Target, a nuclear transport factor 2 family protein from Cytophagia: MSELTFSAMIDVVSKTRSRNNAPLKALLLVFVLFVGCSRKAETDSLERIADKFVHIISVEKDINAFAALYKDTVLYSDPVWGAINEKVELDTLKAWFAPVFDPETGWDFQIETKAVDIHQNVIAIKGVSIDKSTGEQRLISSWLKIENGKIAEQTDLTPWSLESLIYSPRFEEALKNYKPDSTKMK

Starting nanobody, numbered sequentially along its chain: EVQLVESGGGLVQPGGSLRLSCAASGFEIKVYTMAWFRQAPGKEREFVAESTIFLKTTYGASVVGRFTMSRDDSKNTVYLQMNSLRAEDTAVYYCAAVRFPSLTGEYDYWGQGTLVTVSS

Predicted complex (target, then binder):
Amino acid sequence: MSELTFSAMIDVVSKTRSRNNAPLKALLLVFVLFVGCSRKAETDSLERIADKFVHIISVEKDINAFAALYKDTVLYSDPVWGAINEKVELDTLKAWFAPVFDPETGWDFQIETKAVDIHQNVIAIKGVSIDKSTGEQRLISSWLKIENGKIAEQTDLTPWSLESLIYSPRFEEALKNYKPDSTKMK
Amino acid sequence: EVQLVESGGGLVQPGGSLRLSCAASGFEIKVYTMAWFRQAPGKEREFVAESTIFLKTTYGASVVGRFTMSRDDSKNTVYLQMNSLRAEDTAVYYCAAVRFPSLTGEYDYWGQGTLVTVSS
Repeated sequence: MSELTFSAMIDVVSKTRSRNNAPLKALLLVFVLFVGCSRKAETDSLERIADKFVHIISVEKDINAFAALYKDTVLYSDPVWGAINEKVELDTLKAWFAPVFDPETGWDFQIETKAVDIHQNVIAIKGVSIDKSTGEQRLISSWLKIENGKIAEQTDLTPWSLESLIYSPRFEEALKNYKPDSTKMK
Repeated sequence: EVQLVESGGGLVQPGGSLRLSCAASGFEIKVYTMAWFRQAPGKEREFVAESTIFLKTTYGASVVGRFTMSRDDSKNTVYLQMNSLRAEDTAVYYCAAVRFPSLTGEYDYWGQGTLVTVSS
């Protein structure tokens, strides 16, 4: 239930007080309060998961705490690696990300924004990843779908340089056959 | 010290077969995307095959259907089975590796190469 829908229902309840229909007004008020409390509890739950995720990757840097956020099997996407909805077992995901948490050679994360969508049970995170071993920095976005309090799906978006993209096997093959429409180019 | 060492190159007749190996040391390939590239004299380095950590294998258009890449994580080794070889397959073949995740996706490690010569 959106905030706009909640505000509209509050307005209806306020306006119905001029009617002589007390049982209906009482029923509408109870419905509005129940919907409002339920939506707030769901928002708070997603925000706690989002805060925990950010805290683990930025401060705790503990691979076991990180892994505990996930279901046993996760749908994982990272389009520049060619991964779209790949089924990944948790132990594999742990092996992937364990080096990211290395205190000397891992990554630092500077998370700028996190948001939650209770309608879709999604957490979105935007920030900067910094590889301490190379000094490389990239803007990142991570999109997490939550099921039963655990991450069930994750999409990571990391814009690579143009050079890195054109050396991707799939992108390289596409470029060999690319013939841009000159009437649309600037 | 990280090393990739190719082996199995040699002289072969057109239509023949060779199997290349790339042994990795100093890291475990199970969390790496592994690839084969080749470079013929006077030409740009050409993509041959890639085996991602998602267990997906992609081939260059010039070798698809003739070459098969595989990996054996327990031996820390990748292979390239080359069948139906042609003169145009003559090149130095290089093994390459990049760890997932990576901020750039650029291959971090390269072998020194193994020469394959296809001639009658």

Every structure and binding outcome here is a prediction from modelled complexes, and none was measured.

The first mutant put leucine in place of the binder's Lys56, which formed a salt bridge from CDR2 to the target's Glu86, and threonine in place of CDR3's Ser102, which lay against the target's Trp81. Predicted affinity decreased. Thr102 still met Trp81, while Leu56 rested on the target's Gly82. Leucine has no charge to offer Glu86, so the missing salt bridge was a likely cause, though threonine may have contributed.

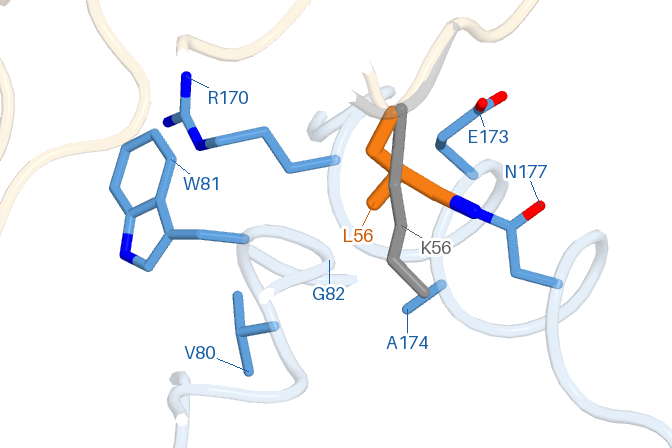
Leucine in place of Lys56 near the target's Trp81 and Gly82, with the old side chain overlaid in gray, the new one in orange and target residues in blue. In every panel, a dashed line is a polar contact in that particular model; the description keeps to bonds found in a majority of the models.

Back on the starting design, CDR3 received leucine in place of Pro101 and histidine in place of Thr104. The proline had nestled against the target's Phe97, Val100 and Trp107; the threonine had touched its Glu136 and made a backbone hydrogen bond to Ser164. The result was a large predicted loss, with no reliable binding pose. Proline restricts the backbone, so removing it may have loosened the loop, but histidine's bulk could also have interfered.

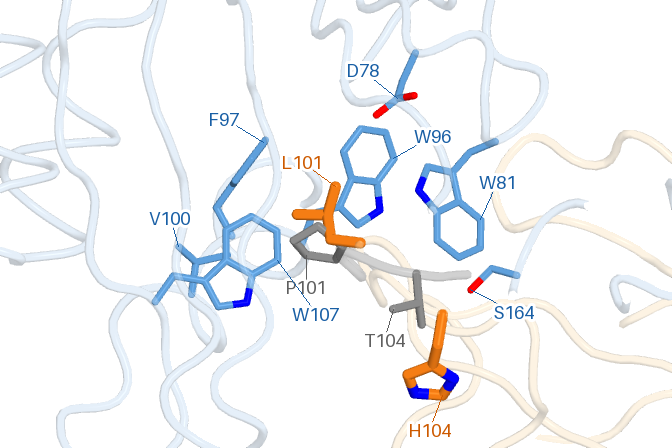
Leucine at 101 and histidine at 104, with the target's Phe97, Val100, Trp107 and Ser164.

Leucine in place of Val98 and alanine in place of Ser102 altered CDR3 residues that both leaned on the target's Trp81. Predicted affinity was essentially unchanged, and the starting design remained the running best. Both new side chains kept that contact, suggesting that the serine hydroxyl was dispensable and that position 98 had room for an extra carbon.

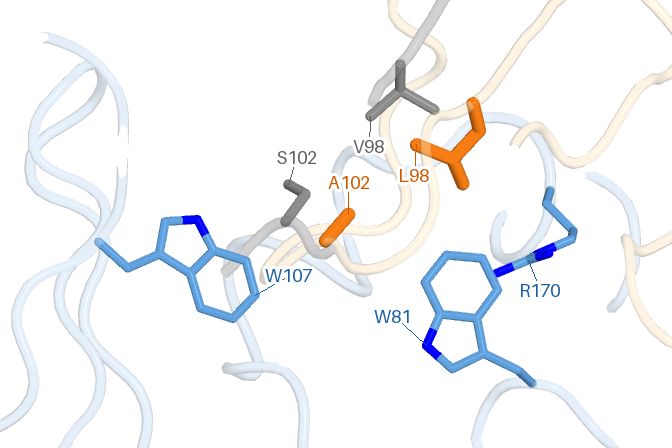
Leucine at 98 and alanine at 102 beside the target's Trp81 and Trp107.

The binder's Leu103 sat among the target's Trp107, Ser129, Ile130, Asp131 and Arg138. Phenylalanine in place of this leucine was paired with asparagine in place of Thr104, the neighbour of the target's Glu136 and Ser164. Predicted affinity held about level, and neither mutation was kept. Phe103 additionally reached Glu136 and Gln137 and made a backbone hydrogen bond to Arg138. Asn104 retained the bond to Ser164 but left Glu136, and the binder's Pro101 lost the target's Val100. These changes may have offset one another.

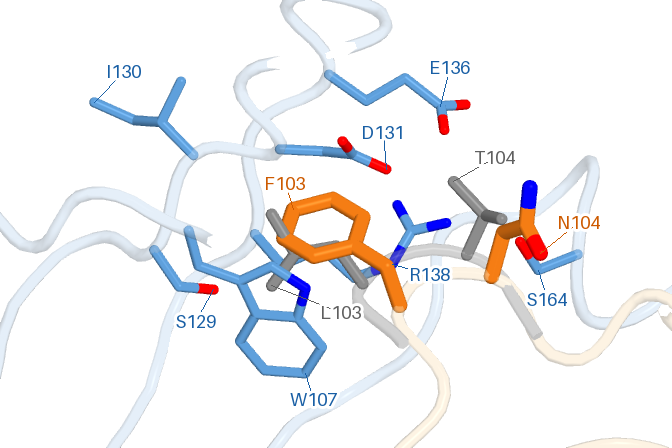
Phenylalanine at 103 and asparagine at 104, with the target's Trp107, Glu136, Arg138 and Ser164.

The same binder positions then took arginine in place of Leu103, by the target's Trp107 and Arg138, and isoleucine in place of Thr104, by its Glu136. Predicted affinity fell sharply, and the nanobody could not be placed with confidence. Arginine might have been repelled by Arg138, despite the acidic residues nearby, or isoleucine might have suited its polar surroundings poorly.

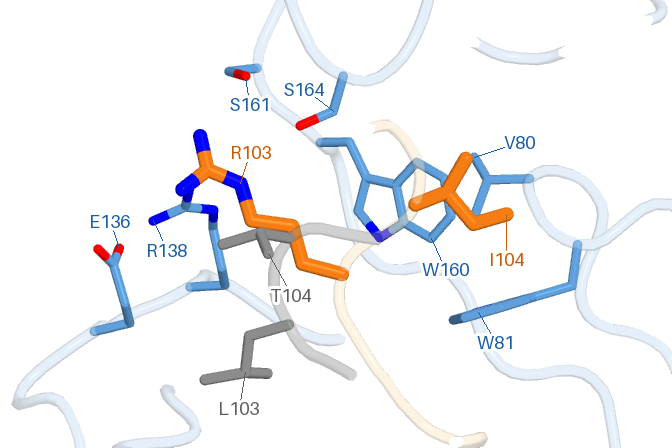
Arginine at 103 and isoleucine at 104, overlaid on the earlier pose near the target's Glu136, Arg138 and Trp160.

In CDR2, Phe54 contacted the target's Tyr76, Ala83, Glu86 and Trp96. Methionine in place of Phe54 came together with leucine in place of Pro101, the CDR3 residue against the target's Phe97, Val100 and Trp107. A large predicted loss followed, and the pose was uncertain. Leu101 had now appeared twice with this outcome, which cast suspicion on it without isolating it.

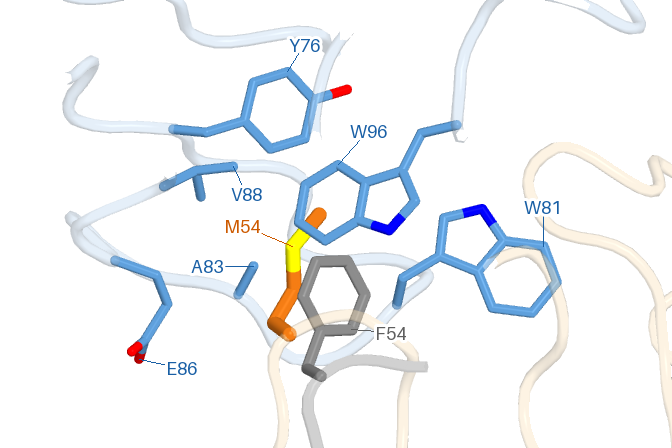
Methionine at 54 among the target's Tyr76, Ala83, Glu86 and Trp96.

Another mutant had threonine in place of the binder's Phe100, whose ring met the target's Tyr76, Asp78, Trp81 and Trp96, and tryptophan in place of Leu103, beside the target's Trp107. Predicted affinity decreased greatly, leaving no dependable pose. A small polar residue probably could not fill the space among those aromatic rings, and tryptophan may have been too large at 103.

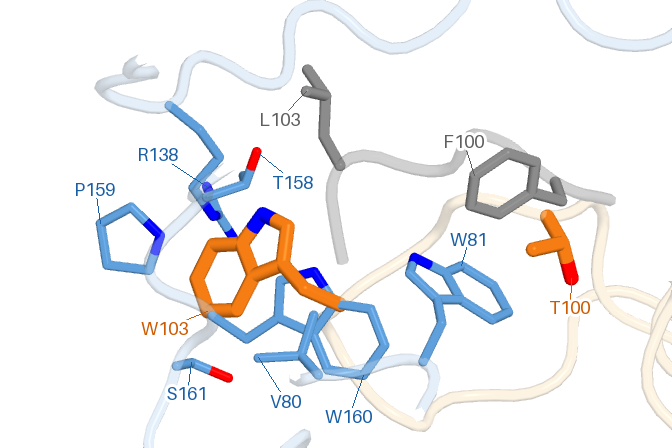
Threonine at 100 and tryptophan at 103, overlaid on the earlier pose near the target's Trp81, Arg138 and Trp160.

Asparagine in place of CDR3's Arg99, which lay along the target's Pro99, was combined with valine in place of Thr104, next to the target's Glu136 and Ser164. The predicted loss was large and the binding arrangement unresolved. Asparagine lacks arginine's reach and charge, while valine keeps threonine's shape but lacks its hydroxyl; either difference could have mattered.

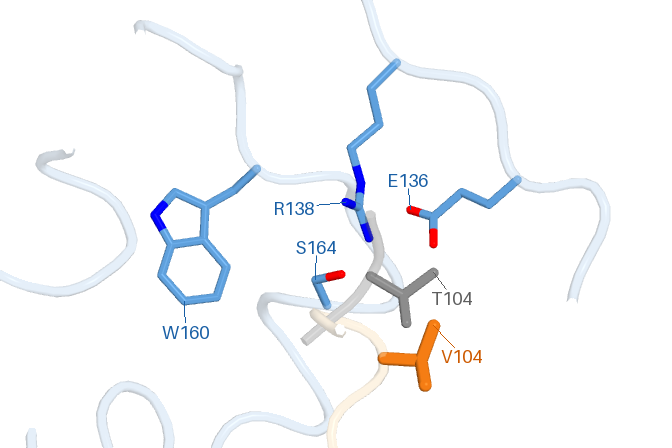
Valine at 104 near the target's Glu136, Arg138 and Ser164.

The binder's contacts with the target's Trp81 were varied again, with leucine in place of Val98 and glycine in place of Ser102. Predicted affinity dropped steeply. Gly102 made a backbone hydrogen bond to the target's Arg138, but neither new residue held Trp81, and the binder's Phe100 lost the target's Tyr76. This mutant differed from the neutral Leu98 and Ala102 pair only at 102, which implicated glycine. Without a side chain there, the loop probably lost both support and stiffness.

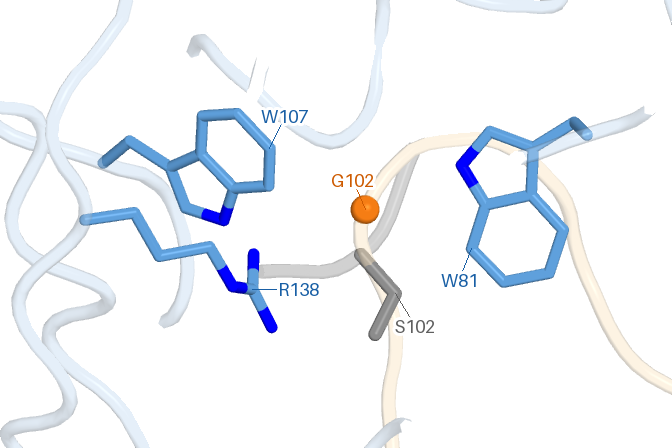
Glycine at 102, with the target's Trp81, Trp107 and Arg138.

Methionine in place of the binder's Phe54, which touched the target's Tyr76 and Trp96, was next joined by serine in place of Leu103, which spanned the target's Trp107, Ile130 and their neighbours. This gave a predicted loss. Met54 exchanged Tyr76 for the target's Val88. Ser103 hydrogen-bonded to Asp131 and, through the backbone, to Arg138, but lost Ser129 and Ile130. The new polar bonds apparently did not make up for poorer nonpolar packing at one or both sites.

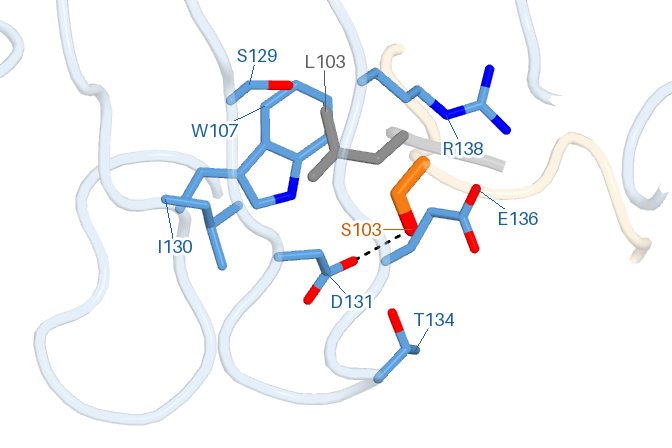
Serine at 103 near the target's Trp107, Ile130, Asp131 and Arg138.

Still on the starting design, leucine went in place of Val31 in CDR1 and in place of Gly105 in CDR3. The valine had only grazed the target's Ala95 and Trp96, and the glycine its Trp81 and Trp160. Predicted affinity increased, and this mutant became the running best. Leu31 settled against Ala95, while Leu105 contacted the target's Val80, Trp81, Trp160 and Ser164. Filling a largely hydrophobic gap at 105 was an attractive explanation, although the two mutations were never tested apart.

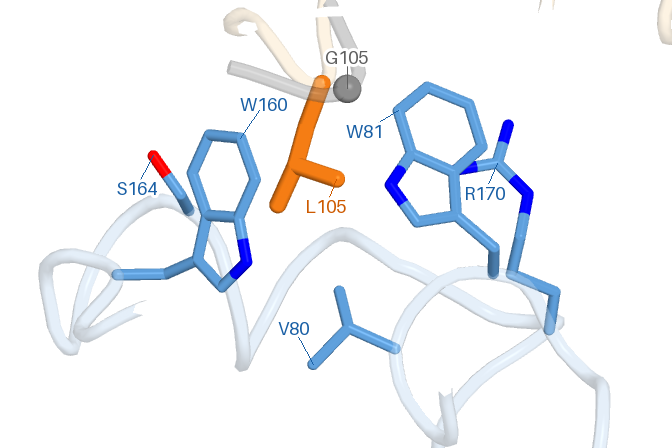
Leucine at 105 among the target's Val80, Trp81, Trp160 and Ser164.

With both leucines carried forward, asparagine was put in place of CDR2's Thr58, which had no lasting target contact, and methionine in place of Ser102, against the target's Trp81. There was a large predicted loss, and no trustworthy pose emerged. Methionine may have crowded a site that had accepted serine and alanine, though an indirect effect of Asn58 remained possible.

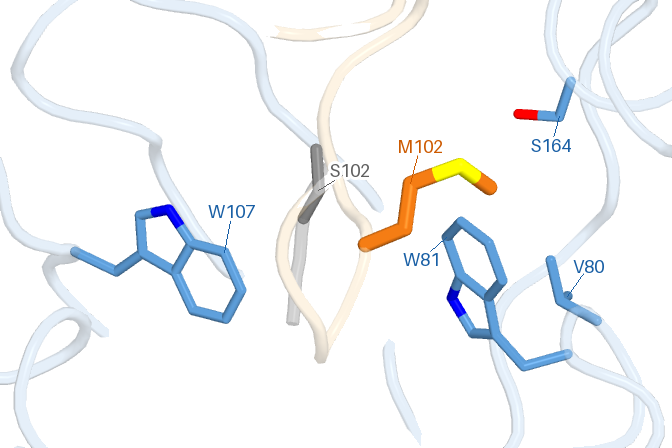
Methionine at 102 near the target's Val80, Trp81 and Trp107.

The running best then received arginine in place of Leu31, on the target's Ala95, and methionine in place of Leu105, among its Val80, Trp81, Trp160 and Ser164. Predicted affinity decreased sharply, with the nanobody's placement in doubt. A charge may have been unwelcome beside Ala95, or flexible methionine may have filled the gap less snugly than branched leucine.

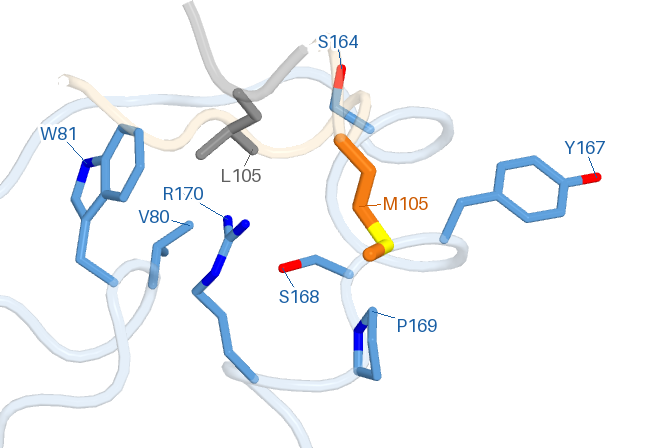
Methionine at 105, overlaid on the earlier pose near the target's Val80, Trp81 and Ser164.

In the running best, the binder's Arg99 hydrogen-bonded to the backbone of the target's Ala95 and Trp96 as well as touching its Pro99. Tryptophan in place of Arg99 was tried with asparagine in place of Phe54, another partner of Trp96. The outcome was a large predicted loss without a credible pose. Tryptophan probably could not reproduce arginine's hydrogen bonds, and asparagine offered little of the nonpolar surface that phenylalanine had supplied.

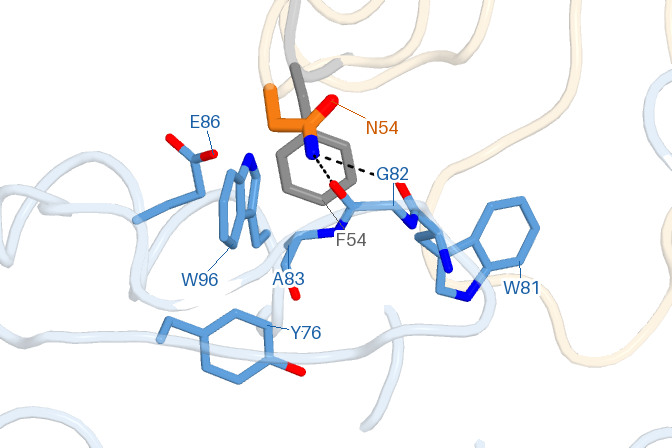
Asparagine at 54, with the target's Tyr76, Ala83, Glu86 and Trp96.

Lysine in place of the binder's Arg99, the partner of the target's Ala95, Trp96 and Pro99, was paired with proline in place of Ser102, on the target's Trp81. Predicted affinity fell a long way, and the pose could not be established. Lysine preserves the charge but not arginine's flat array of hydrogen-bond donors, which may have mattered. Proline could equally have distorted the loop.

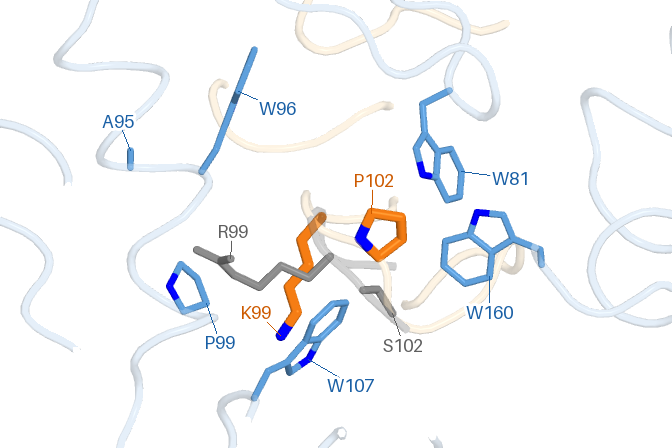
Lysine at 99 and proline at 102 near the target's Trp81, Ala95, Trp96 and Pro99.

Valine in place of CDR2's Ile53, which rested on the target's Trp96, came with leucine in place of Val98, on the target's Trp81. The pair brought a predicted gain and joined Leu31 and Leu105 in the running best. Each new residue kept its predecessor's partner, so the contacts did not explain the improvement. Leu98 had earlier been part of a neutral mutant, but the background had since changed, and neither mutation could be credited alone.

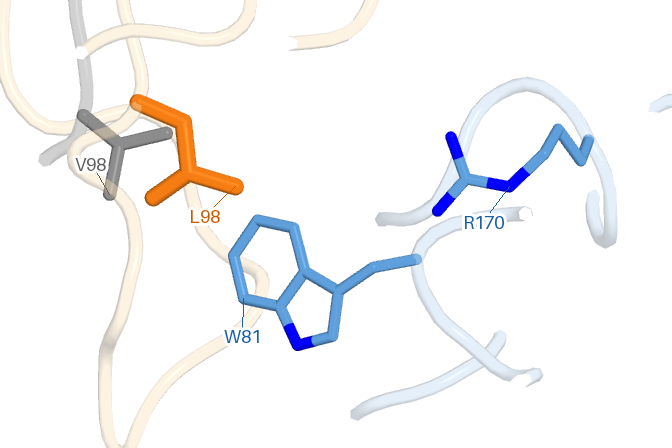
Leucine at 98 near the target's Trp81 and Arg170.

This design was given alanine in place of Pro101, which now met the target's Trp96, Phe97 and Trp107, and proline in place of Leu103, which contacted its Trp107, Ser129, Ile130, Asp131, Glu136 and Arg138. A large decrease in predicted affinity resulted. Ala101 merely brushed Trp81 and Trp107, and Pro103 kept only Asp131 and a backbone hydrogen bond to Arg138. The binder's Ser102 also left Trp81, and Leu105 lost Val80 and Leu165, suggesting that the disturbance had spread along CDR3.

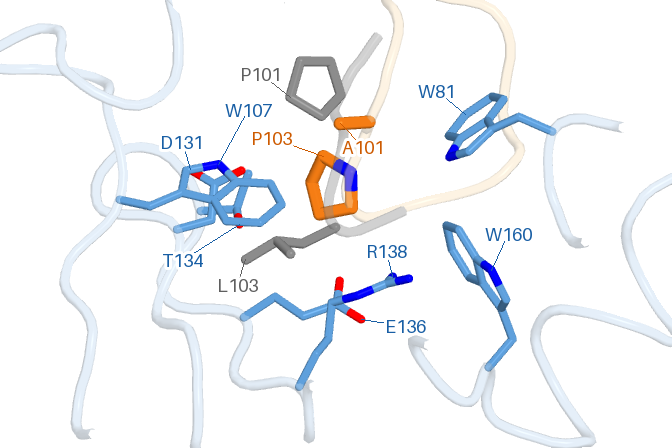
Alanine at 101 and proline at 103, with the target's Trp81, Trp107, Asp131 and Arg138.

Tryptophan in place of the binder's Phe54 and arginine in place of its Phe100 changed rings that both touched the target's Tyr76 and Trp96. The predicted loss was large, and no convincing pose was found. The bigger ring may not have fitted at 54, and burying a charge at 100 was likely costly.

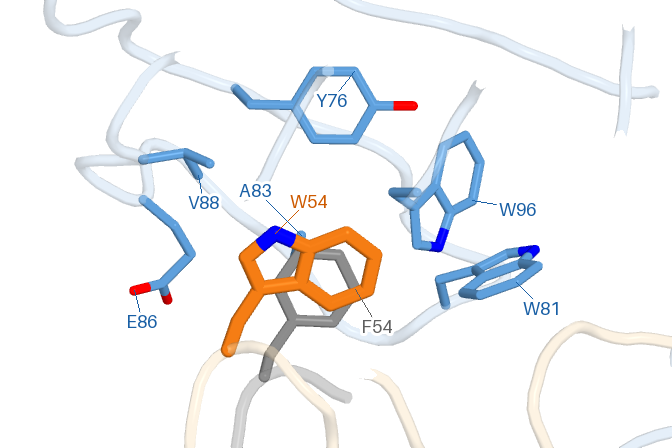
Tryptophan at 54 among the target's Tyr76, Ala83, Glu86 and Trp96.

The best design overall carried Leu31, Val53, Leu98 and Leu105, with a confidently modelled interface and a large predicted gain over the start: EVQLVESGGGLVQPGGSLRLSCAASGFEIKLYTMAWFRQAPGKEREFVAESTVFLKTTYGASVVGRFTMSRDDSKNTVYLQMNSLRAEDTAVYYCAALRFPSLTLEYDYWGQGTLVTVSS

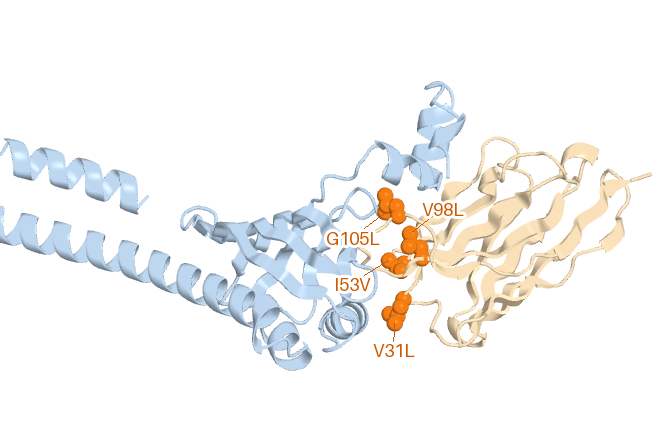
The whole final complex, with the target pale blue, the binder pale orange and side chains that differ from the start as orange spheres.

Taken together, the predictions favored a binder that fitted nonpolar side chains closely against the target's aromatic residues. CDR3 carried most of the interface: Phe100 among the target's Tyr76, Trp81 and Trp96, Pro101 against its Phe97 and Trp107, and leucine at 103, or possibly phenylalanine, by Trp107 and Ile130. Around Trp81, the preferred binder had leucine at 98 and 105 and a small residue, serine or alanine, at 102. Its Leu31, Val53 and Phe54 covered the patch around the target's Ala95 and Trp96.

The predictions also favored keeping the binder's polar partners: Lys56 for the target's Glu86, Arg99 for the backbone of Ala95 and Trp96, and threonine or asparagine at 104. In the final model, the binder's Glu50 formed a salt bridge with the target's Arg170 and its framework Phe37 and Phe47 met Pro169, though these positions were never varied.

The changes to avoid, by these predictions, were glycine, proline or a long side chain at 102, charges at the nonpolar positions, and replacement of Phe54, Arg99, Phe100 or Pro101. Because mutations always came in pairs, most of these preferences remained inferences, with the case against glycine at 102 the most direct.